# Fitting a minibinder to a DUF4351 domain

The target is a DUF4351 domain-containing protein from Alphaproteobacteria, possibly just one domain of it.

Target sequence: MHETGDNYLDPLRKAEGKAETLLRLLERRFPPVPETRRAQVQAATVEQLDAWLDAVLDAPDLDAVFEVTAH

Starting binder, 90 residues: MRAREEEEEEAEEAAEAILAAQERIIIRLFMAIIRMREQIKRARADGGGDPAAIRAAEATLRYAKKMLRQLIDNFANIRRRRARRRRRQQ

Structure prediction before any mutation:
């Protein structure tokens, strides 16, 4: 029933792609993005990345994006 | 053998080009959404803007945000499937 190996990597690869996209959007809208925030994005879950992707469109500044938490 | 490897390299280059094009579309739509938000913000601040025109612009903005998220999700799915295929080919 449970698979190891490649199934563990699928969520990580999905998060990697979304993290890269989010970082590009943040640099376009709120440059510069500090290294601490870059690391935070790289370590985030897909759910947290989705919440930040929605937030980057409406936030007034960089810090406001990261105040949004996944539910 | 060698022909198969050349086909795989060409497929990888084509996939890279498609992903690069999709990313450019994502970034352009994102910046267009940001500009649209600024236009709506200015129209509201002027106080003389047509309320119906502002509501229509807000509806367009909401639709554009949905489109952006669909493009981002599709981009992530394509990258995930490509990584999966590459692992199976090892």
């Amino acid at each position: 029933m449970h698979e190891t190996g490649d199934n563990y990597l699928d969520p990580l690869r999905k998060a990697e792609g979304k993290a890269e996209t989010l970082l590009r959007l943040l640099e376009r809208r709120f440059p510069p993005v500090p290294e601490t925030r870059r690391a935070q994005v790289q370590a985030a879950t897909v759910e947290q990345l989705d919440a930040w992707l929605d937030a980057v469109l409406d936030a007034p500044d960089l810090d406001a994006v990261f105040e949004v938490t996944a539910h | 053998m060698r022909a198969r490897e050349e086909e795989e390299e060409e497929a990888e280059e084509a996939a890279e080009a498609i992903l690069a094009a999709q990313e450019r579309i994502i970034i352009r739509l994102f910046m267009a959404i940001i500009r649209m938000r600024e236009q709506i913000k200015r129209a509201r601040a002027d106080g003389g803007g047509d309320p119906a025109a502002i509501r229509a612009a807000e509806a367009t903005l909401r639709y554009a945000k949905k489109m952006l998220r669909q493009l981002i999700d599709n981009f992530a799915n394509i990258r995930r499937r490509r990584a999966r295929r590459r692992r199976r080919q090892q």

The site is mostly helical. Target L25, L53, V56 and L57 form a hydrophobic patch bordered by basic R24, R28 and R29 and acidic D50, D54 and D58. A polar stretch runs from target D6 to E20. The binder meets the site with two helices.

All structures and outcomes here are computed, and no affinity has been measured. Each mutant is built on and compared with the template, the best design so far. Edits always refer to the binder.

## The patch and its charged border

On helix 2, binder D73 pairs with target K18, F75 grazes target T21, and R87 pairs with target D6 and D10. How do D73S, F75T and R87Y affect predicted binding?

Result: Negative. The salt bridges at both charged positions disappear, T75 makes no lasting contact, and binder R69 loosens its hold on target D50. Lost charge pairing may contribute, though the edits cannot be separated.

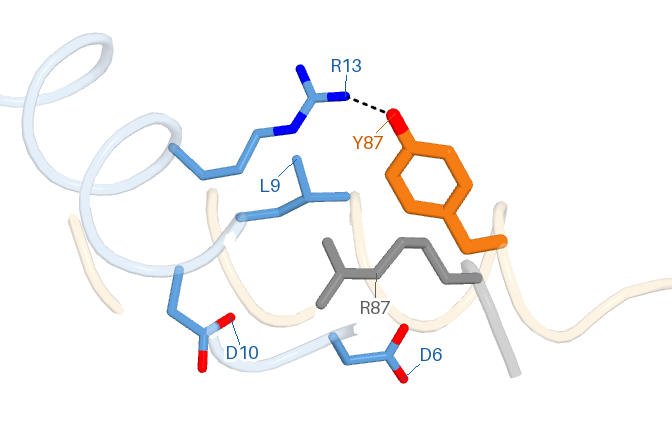
R87Y near target D6, L9, D10 and R13, with the old side chain gray, the new one orange and target residues blue. Only one of the repeated predictions is pictured each time, with dashes for its possible hydrogen bonds; the discussion ignores those that don't recur across predictions.

On helix 1, binder F30 rests against target L25, R29, V56 and L57, I34 touches target R29 and L57, and R37 pairs with target D58. With only F30Y, I34L and R37Y changed, would binding stay the same?

Result: No, it is predicted to fall sharply. No reliable pose emerges, so there are no contacts to interpret. The patch may have little room for an added hydroxyl or reshaped side chains.

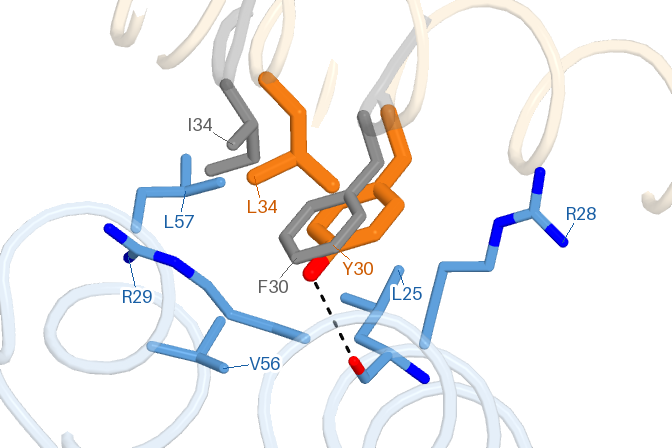
F30Y and I34L beside target L25, R28, R29, V56 and L57.

Binder F30, I34 and L68 all lie against target L57. How would binding shift with F30E, I34G and L68N?

Result: It would probably weaken greatly. The complex again cannot be modelled with confidence. Replacing greasy side chains with a charge, a gap and an amide plausibly removes the nonpolar surface that covers the patch.

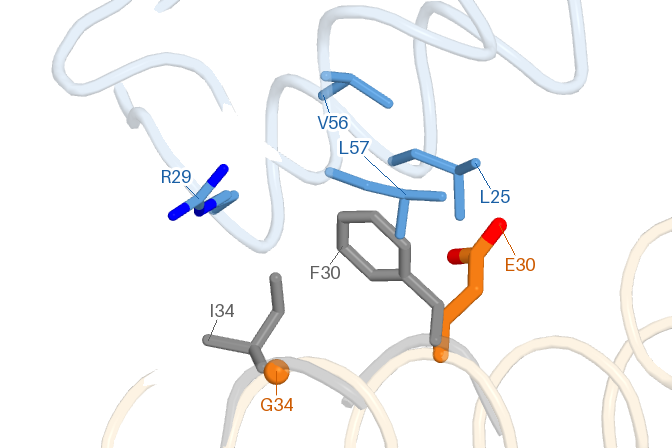
F30E and I34G laid onto the template's pose, near target L25, R29, V56 and L57.

Binder R37 pairs with target D58, A83 has no stable partner, and R87 pairs with target D6 and D10. Should we worry about R37Y, A83Y and R87N?

Result: Yes, binding is predicted to worsen. Y83 packs and hydrogen-bonds with target R13, but Y37 only brushes target D58 and N87 loses contact. The gain apparently fails to offset the lost polar partnerships.

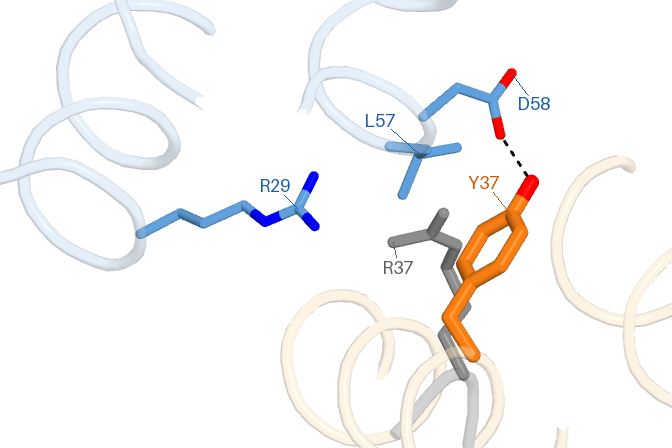
R37Y beside target R29, L57 and D58.

Binder E23 pairs with target R24, F30 covers the patch, and R79 pairs with target E20. Could E23T, F30A and R79S raise affinity?

Result: No, they likely reduce it greatly. A30 reaches only target L25, both salt bridges vanish, and the pose shifts, taking binder I33 off target L57. The missing phenyl ring is the leading suspect, since alanine cannot span the same surface.

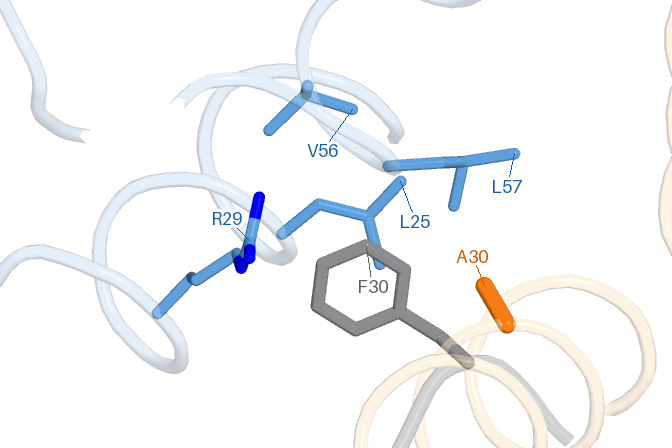
F30A beside target L25, R29, V56 and L57.

Binder E23 pairs with target R24, R69 bridges target D50 and D54, and A83 has no regular contact. What is the predicted effect of E23W, R69Y and A83D?

Result: Strongly negative. W23 spreads over target T21, R24 and L25, and Y69 lies against target L53, D54 and L57, hydrogen-bonding to D54. D83 finds no partner. Both rings displace salt bridges, and binder D73 also loses target K18, so extra packing seems a poor trade here.

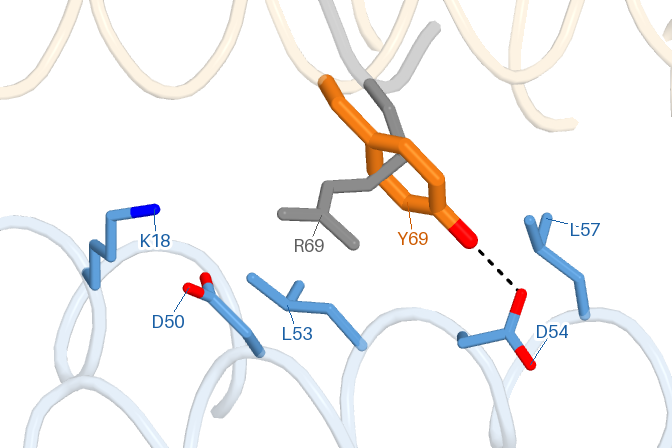
R69Y among target K18, D50, L53, D54 and L57.

## Along the face of helix 2

Binder L68 touches target L57, N77 has no consistent partner, and R80 leans on target D10. If L68Y, N77D and R80A were the only differences, would binding remain the same?

Result: No, it is predicted to increase, and this mutant becomes the template. Y68 reaches target L25, L53 and L57 and hydrogen-bonds to the L53 backbone. D77 pairs with target K14, while A80 sits against target R13. Fuller coverage of the patch and better charge matching could both help.

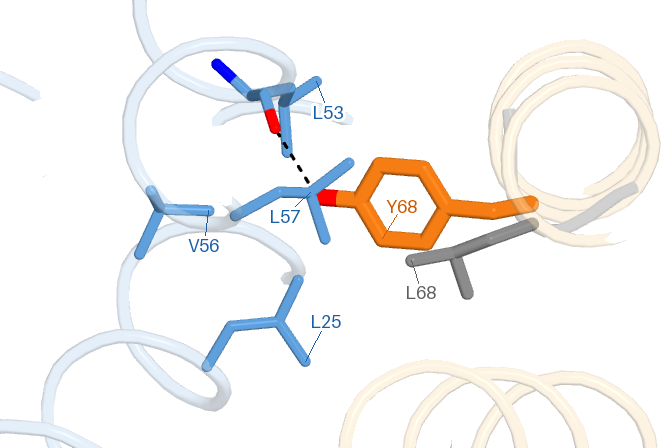
L68Y beside target L25, L53, V56 and L57.

Binder I27 began against target R28, while D73 and D77 pair with target K18 and K14. How would binding respond to I27F, D73A and D77N?

Result: It would probably not shift, so the template stays. F27 settles against target R24 and L25, A73 skims target K18, and N77 hydrogen-bonds to target K14. Either these salt bridges are dispensable or the new contacts compensate.

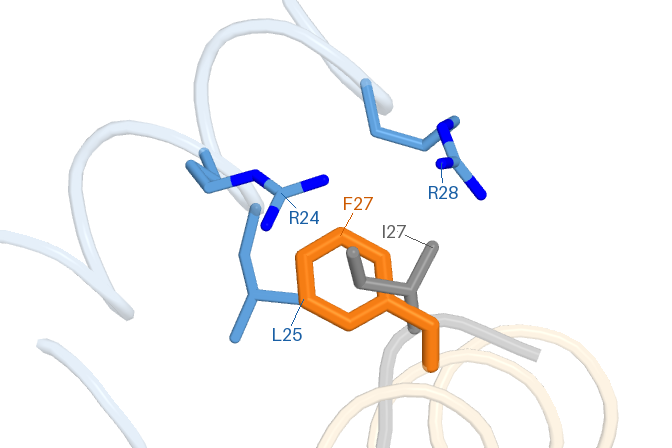
I27F near target R24, L25 and R28.

Binder E23 pairs with target R24, Y68 covers the patch's leucines, and D77 pairs with target K14. Are E23V, Y68R and D77A cause for concern?

Result: Yes, predicted binding is far worse. R68 keeps the backbone hydrogen bond and touches target L57, but gives up packing with target L25 and L53. V23 and A77 form no salt bridges. A charge probably suits this greasy spot less well than a ring.

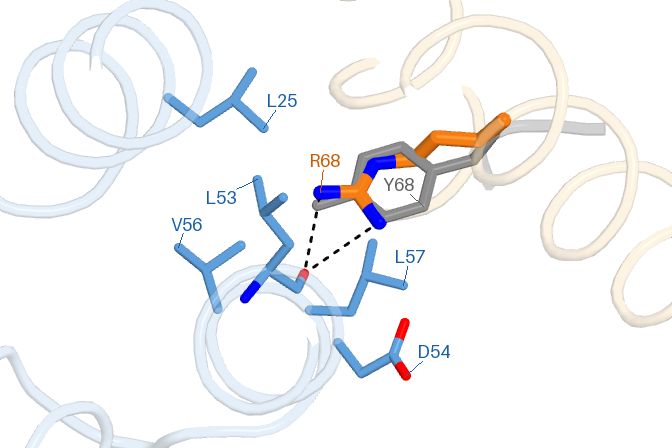
Y68R beside target L25, L53, D54, V56 and L57.

Binder E23 meets target R24, F30 sits on the patch, and A76 nestles against target K14, G17 and K18. Could E23F, F30W and A76D boost affinity?

Result: No, a large loss is predicted, with no trustworthy pose. Each new side chain is bigger, so crowding is plausible, but no contacts are available to confirm it.

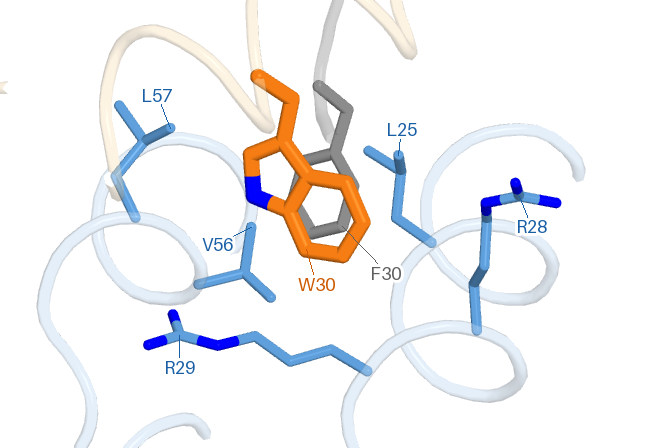
F30W near target L25, R28, R29, V56 and L57.

Binder K65 touches target L57 and pairs with D58, A76 lies against the target helix around G17, and R87 now sits near the like-charged target R13. What do K65R, A76G and R87E do to predicted binding?

Result: Negative. R65 preserves the lysine's contacts and E87 pairs with target R13, but G76 loses touch and binder F75 leaves target G17. Glycine is the likeliest cause, as it removes a close-fitting methyl group and tends to destabilize helices.

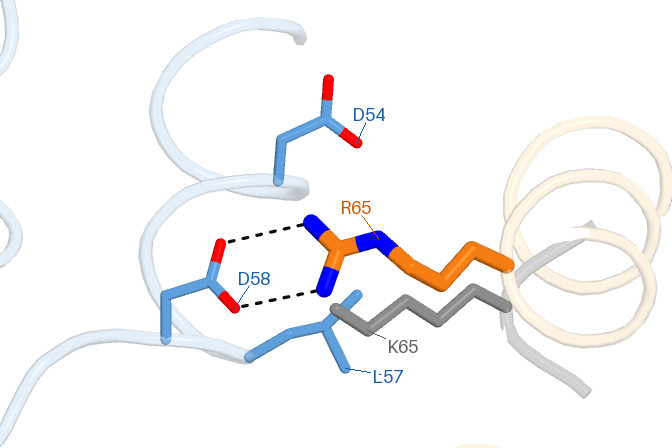
K65R beside target D54, L57 and D58.

Binder R37 pairs with target D58, Y68 covers target L25, L53 and L57, and F75 touches target G17. Would binding stay the same with R37K, Y68W and F75H?

Result: Yes, it is expected to remain about level, and the edits are dropped. K37 keeps the salt bridge and hydrogen-bonds to the target L57 backbone. W68 covers target L25 and L57, while H75 grazes target T21. Another large aromatic seems acceptable at 68, even without tyrosine's hydrogen bond.

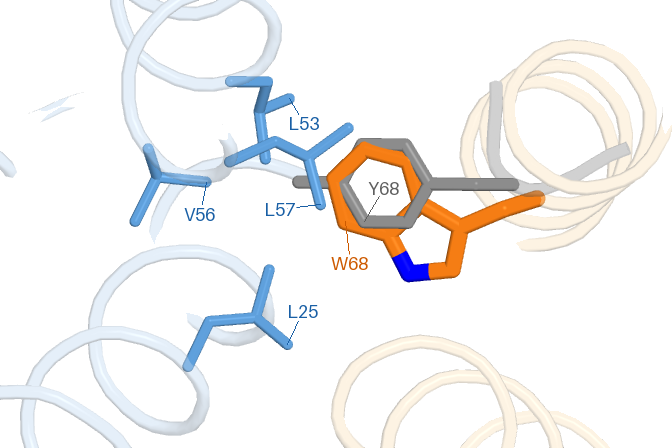
Y68W beside target L25, L53, V56 and L57.

Binder I33 rests on target L57, Y68 packs and hydrogen-bonds in the patch, and R84 skims target D6 and N7. Where would I33R, Y68F and R84Q take binding?

Result: It would likely weaken. R33 trades target L57 for a salt bridge to D58, and binder I34 also leaves L57. F68 loses target L53, while Q84 gains hydrogen bonds to the backbone of target Y8 and D10. Since W68 also lacked the L53 contacts, thinner packing around L57 is the better explanation.

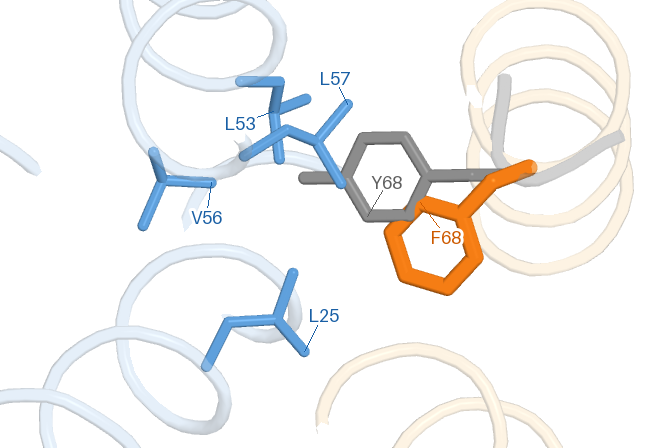
Y68F beside target L25, L53, V56 and L57.

## The helix 2 tail and the helix 1 flank

Binder E23 pairs with target R24 but lies near the acidic target E20. R84 hardly reaches target D6 and N7, and R87 faces target R13. Should we worry about E23T, R84A and R87D?

Result: No, they should enhance predicted binding, and this mutant becomes the template. T23 still touches target R24, A84 is out of contact, and D87 pairs with target R13, which binder A83 now also meets. Relief of repulsion probably helps. E87 made the same pairing in a weaker mutant, so that bridge alone is no guarantee.

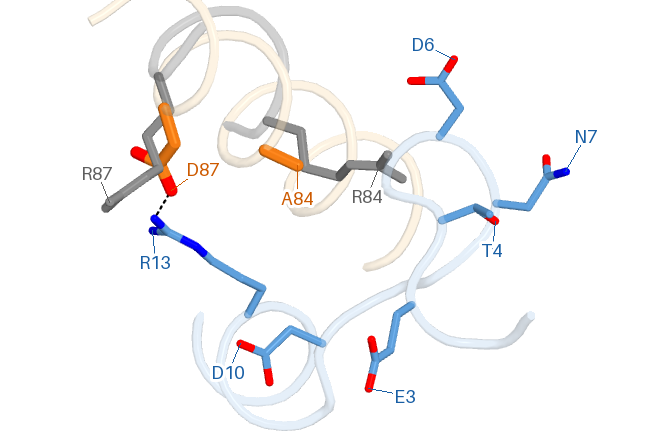
R87D and R84A near target E3, T4, D6, N7, D10 and R13.

Binder M31 grazes target R28, A52 has no target partner, and R79 pairs with target E16 and E20. Could M31D, A52E and R79S improve affinity?

Result: No, it likely stays level, and the template is kept. D31 pairs with target R28, E52 touches nothing consistently, and S79 only brushes target G17. The gain and losses may cancel, or these border salt bridges may matter little.

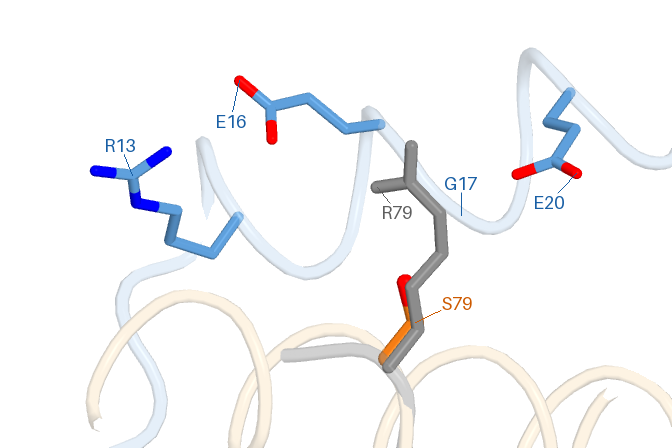
R79S near target R13, E16, G17 and E20.

Binder A3 has no regular contact, I34 touches target R29 and L57, and R37 pairs with target D58. What is the predicted effect of A3E, I34V and R37N?

Result: Neutral, so nothing carries forward. E3 stays unengaged and V34 keeps only target R29. N37 hydrogen-bonds to target D58 and the L57 backbone, suggesting that a well-placed polar group can substitute for the charge.

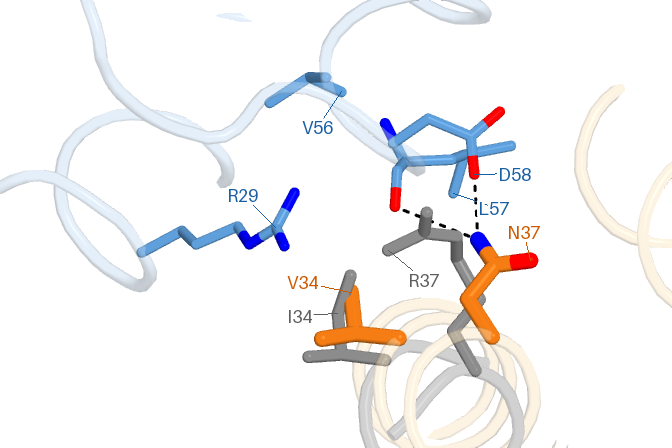
R37N and I34V beside target R29, V56, L57 and D58.

Binder M31 skims target R28, I34 touches target R29 and L57, and N74 lacks a partner. With just M31D, I34V and N74D, would binding remain the same?

Result: Yes, it is predicted to be about the same, and the template stands. D31 again pairs with target R28, V34 again releases target L57, and D74 makes no lasting contact. Neither change in contacts appears decisive.

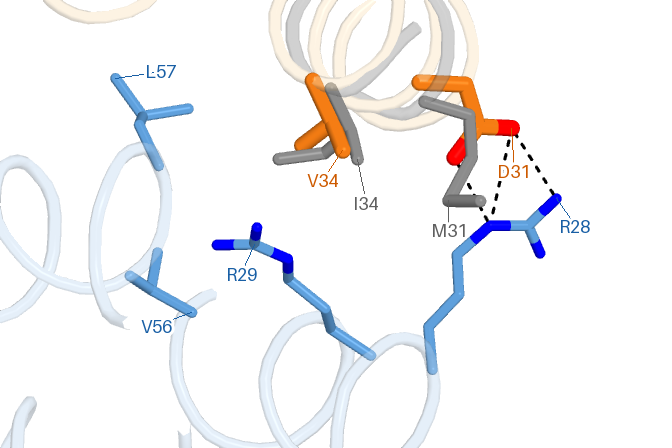
I34V and M31D beside target R28, R29, V56 and L57.

## The whole interface

The best design carries L68Y, N77D and R80A, followed by E23T, R84A and R87D. It is predicted to bind better than the start, with a confidently modelled interface.

Final binder: MRAREEEEEEAEEAAEAILAAQTRIIIRLFMAIIRMREQIKRARADGGGDPAAIRAAEATLRYAKKMYRQLIDNFADIRARRAARRDRQQ

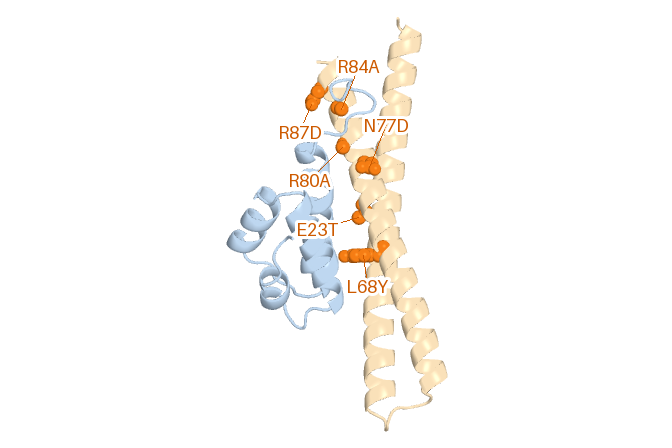
The final complex, with the target pale blue, the binder pale orange and side chains that differ from the start as orange spheres.

Because edits came in groups, individual preferences are inferences. The predictions favor nonpolar coverage of target L25, L53, V56 and L57. Keep phenylalanine at binder position 30, since every mutant replacing it fares far worse. Position 68 suits tyrosine or tryptophan, 33 a hydrophobic residue, and 34 isoleucine or valine.

Around the patch, they favor a partner for target D58 at binder 37 (arginine, lysine or asparagine), a basic residue at 65, and arginine at 69 for target D50 and D54. Further along helix 2, they favor alanine at 76 and 80 and a less positive surface, with aspartates at 77 and 87 facing target K14 and R13. Threonine serves at 23, while the salt bridges from 31, 73 and 79 look optional.

Avoid charges in the patch, glycine or aspartate at 76, and bulky rings in place of the polar residues at 23, 37 and 69.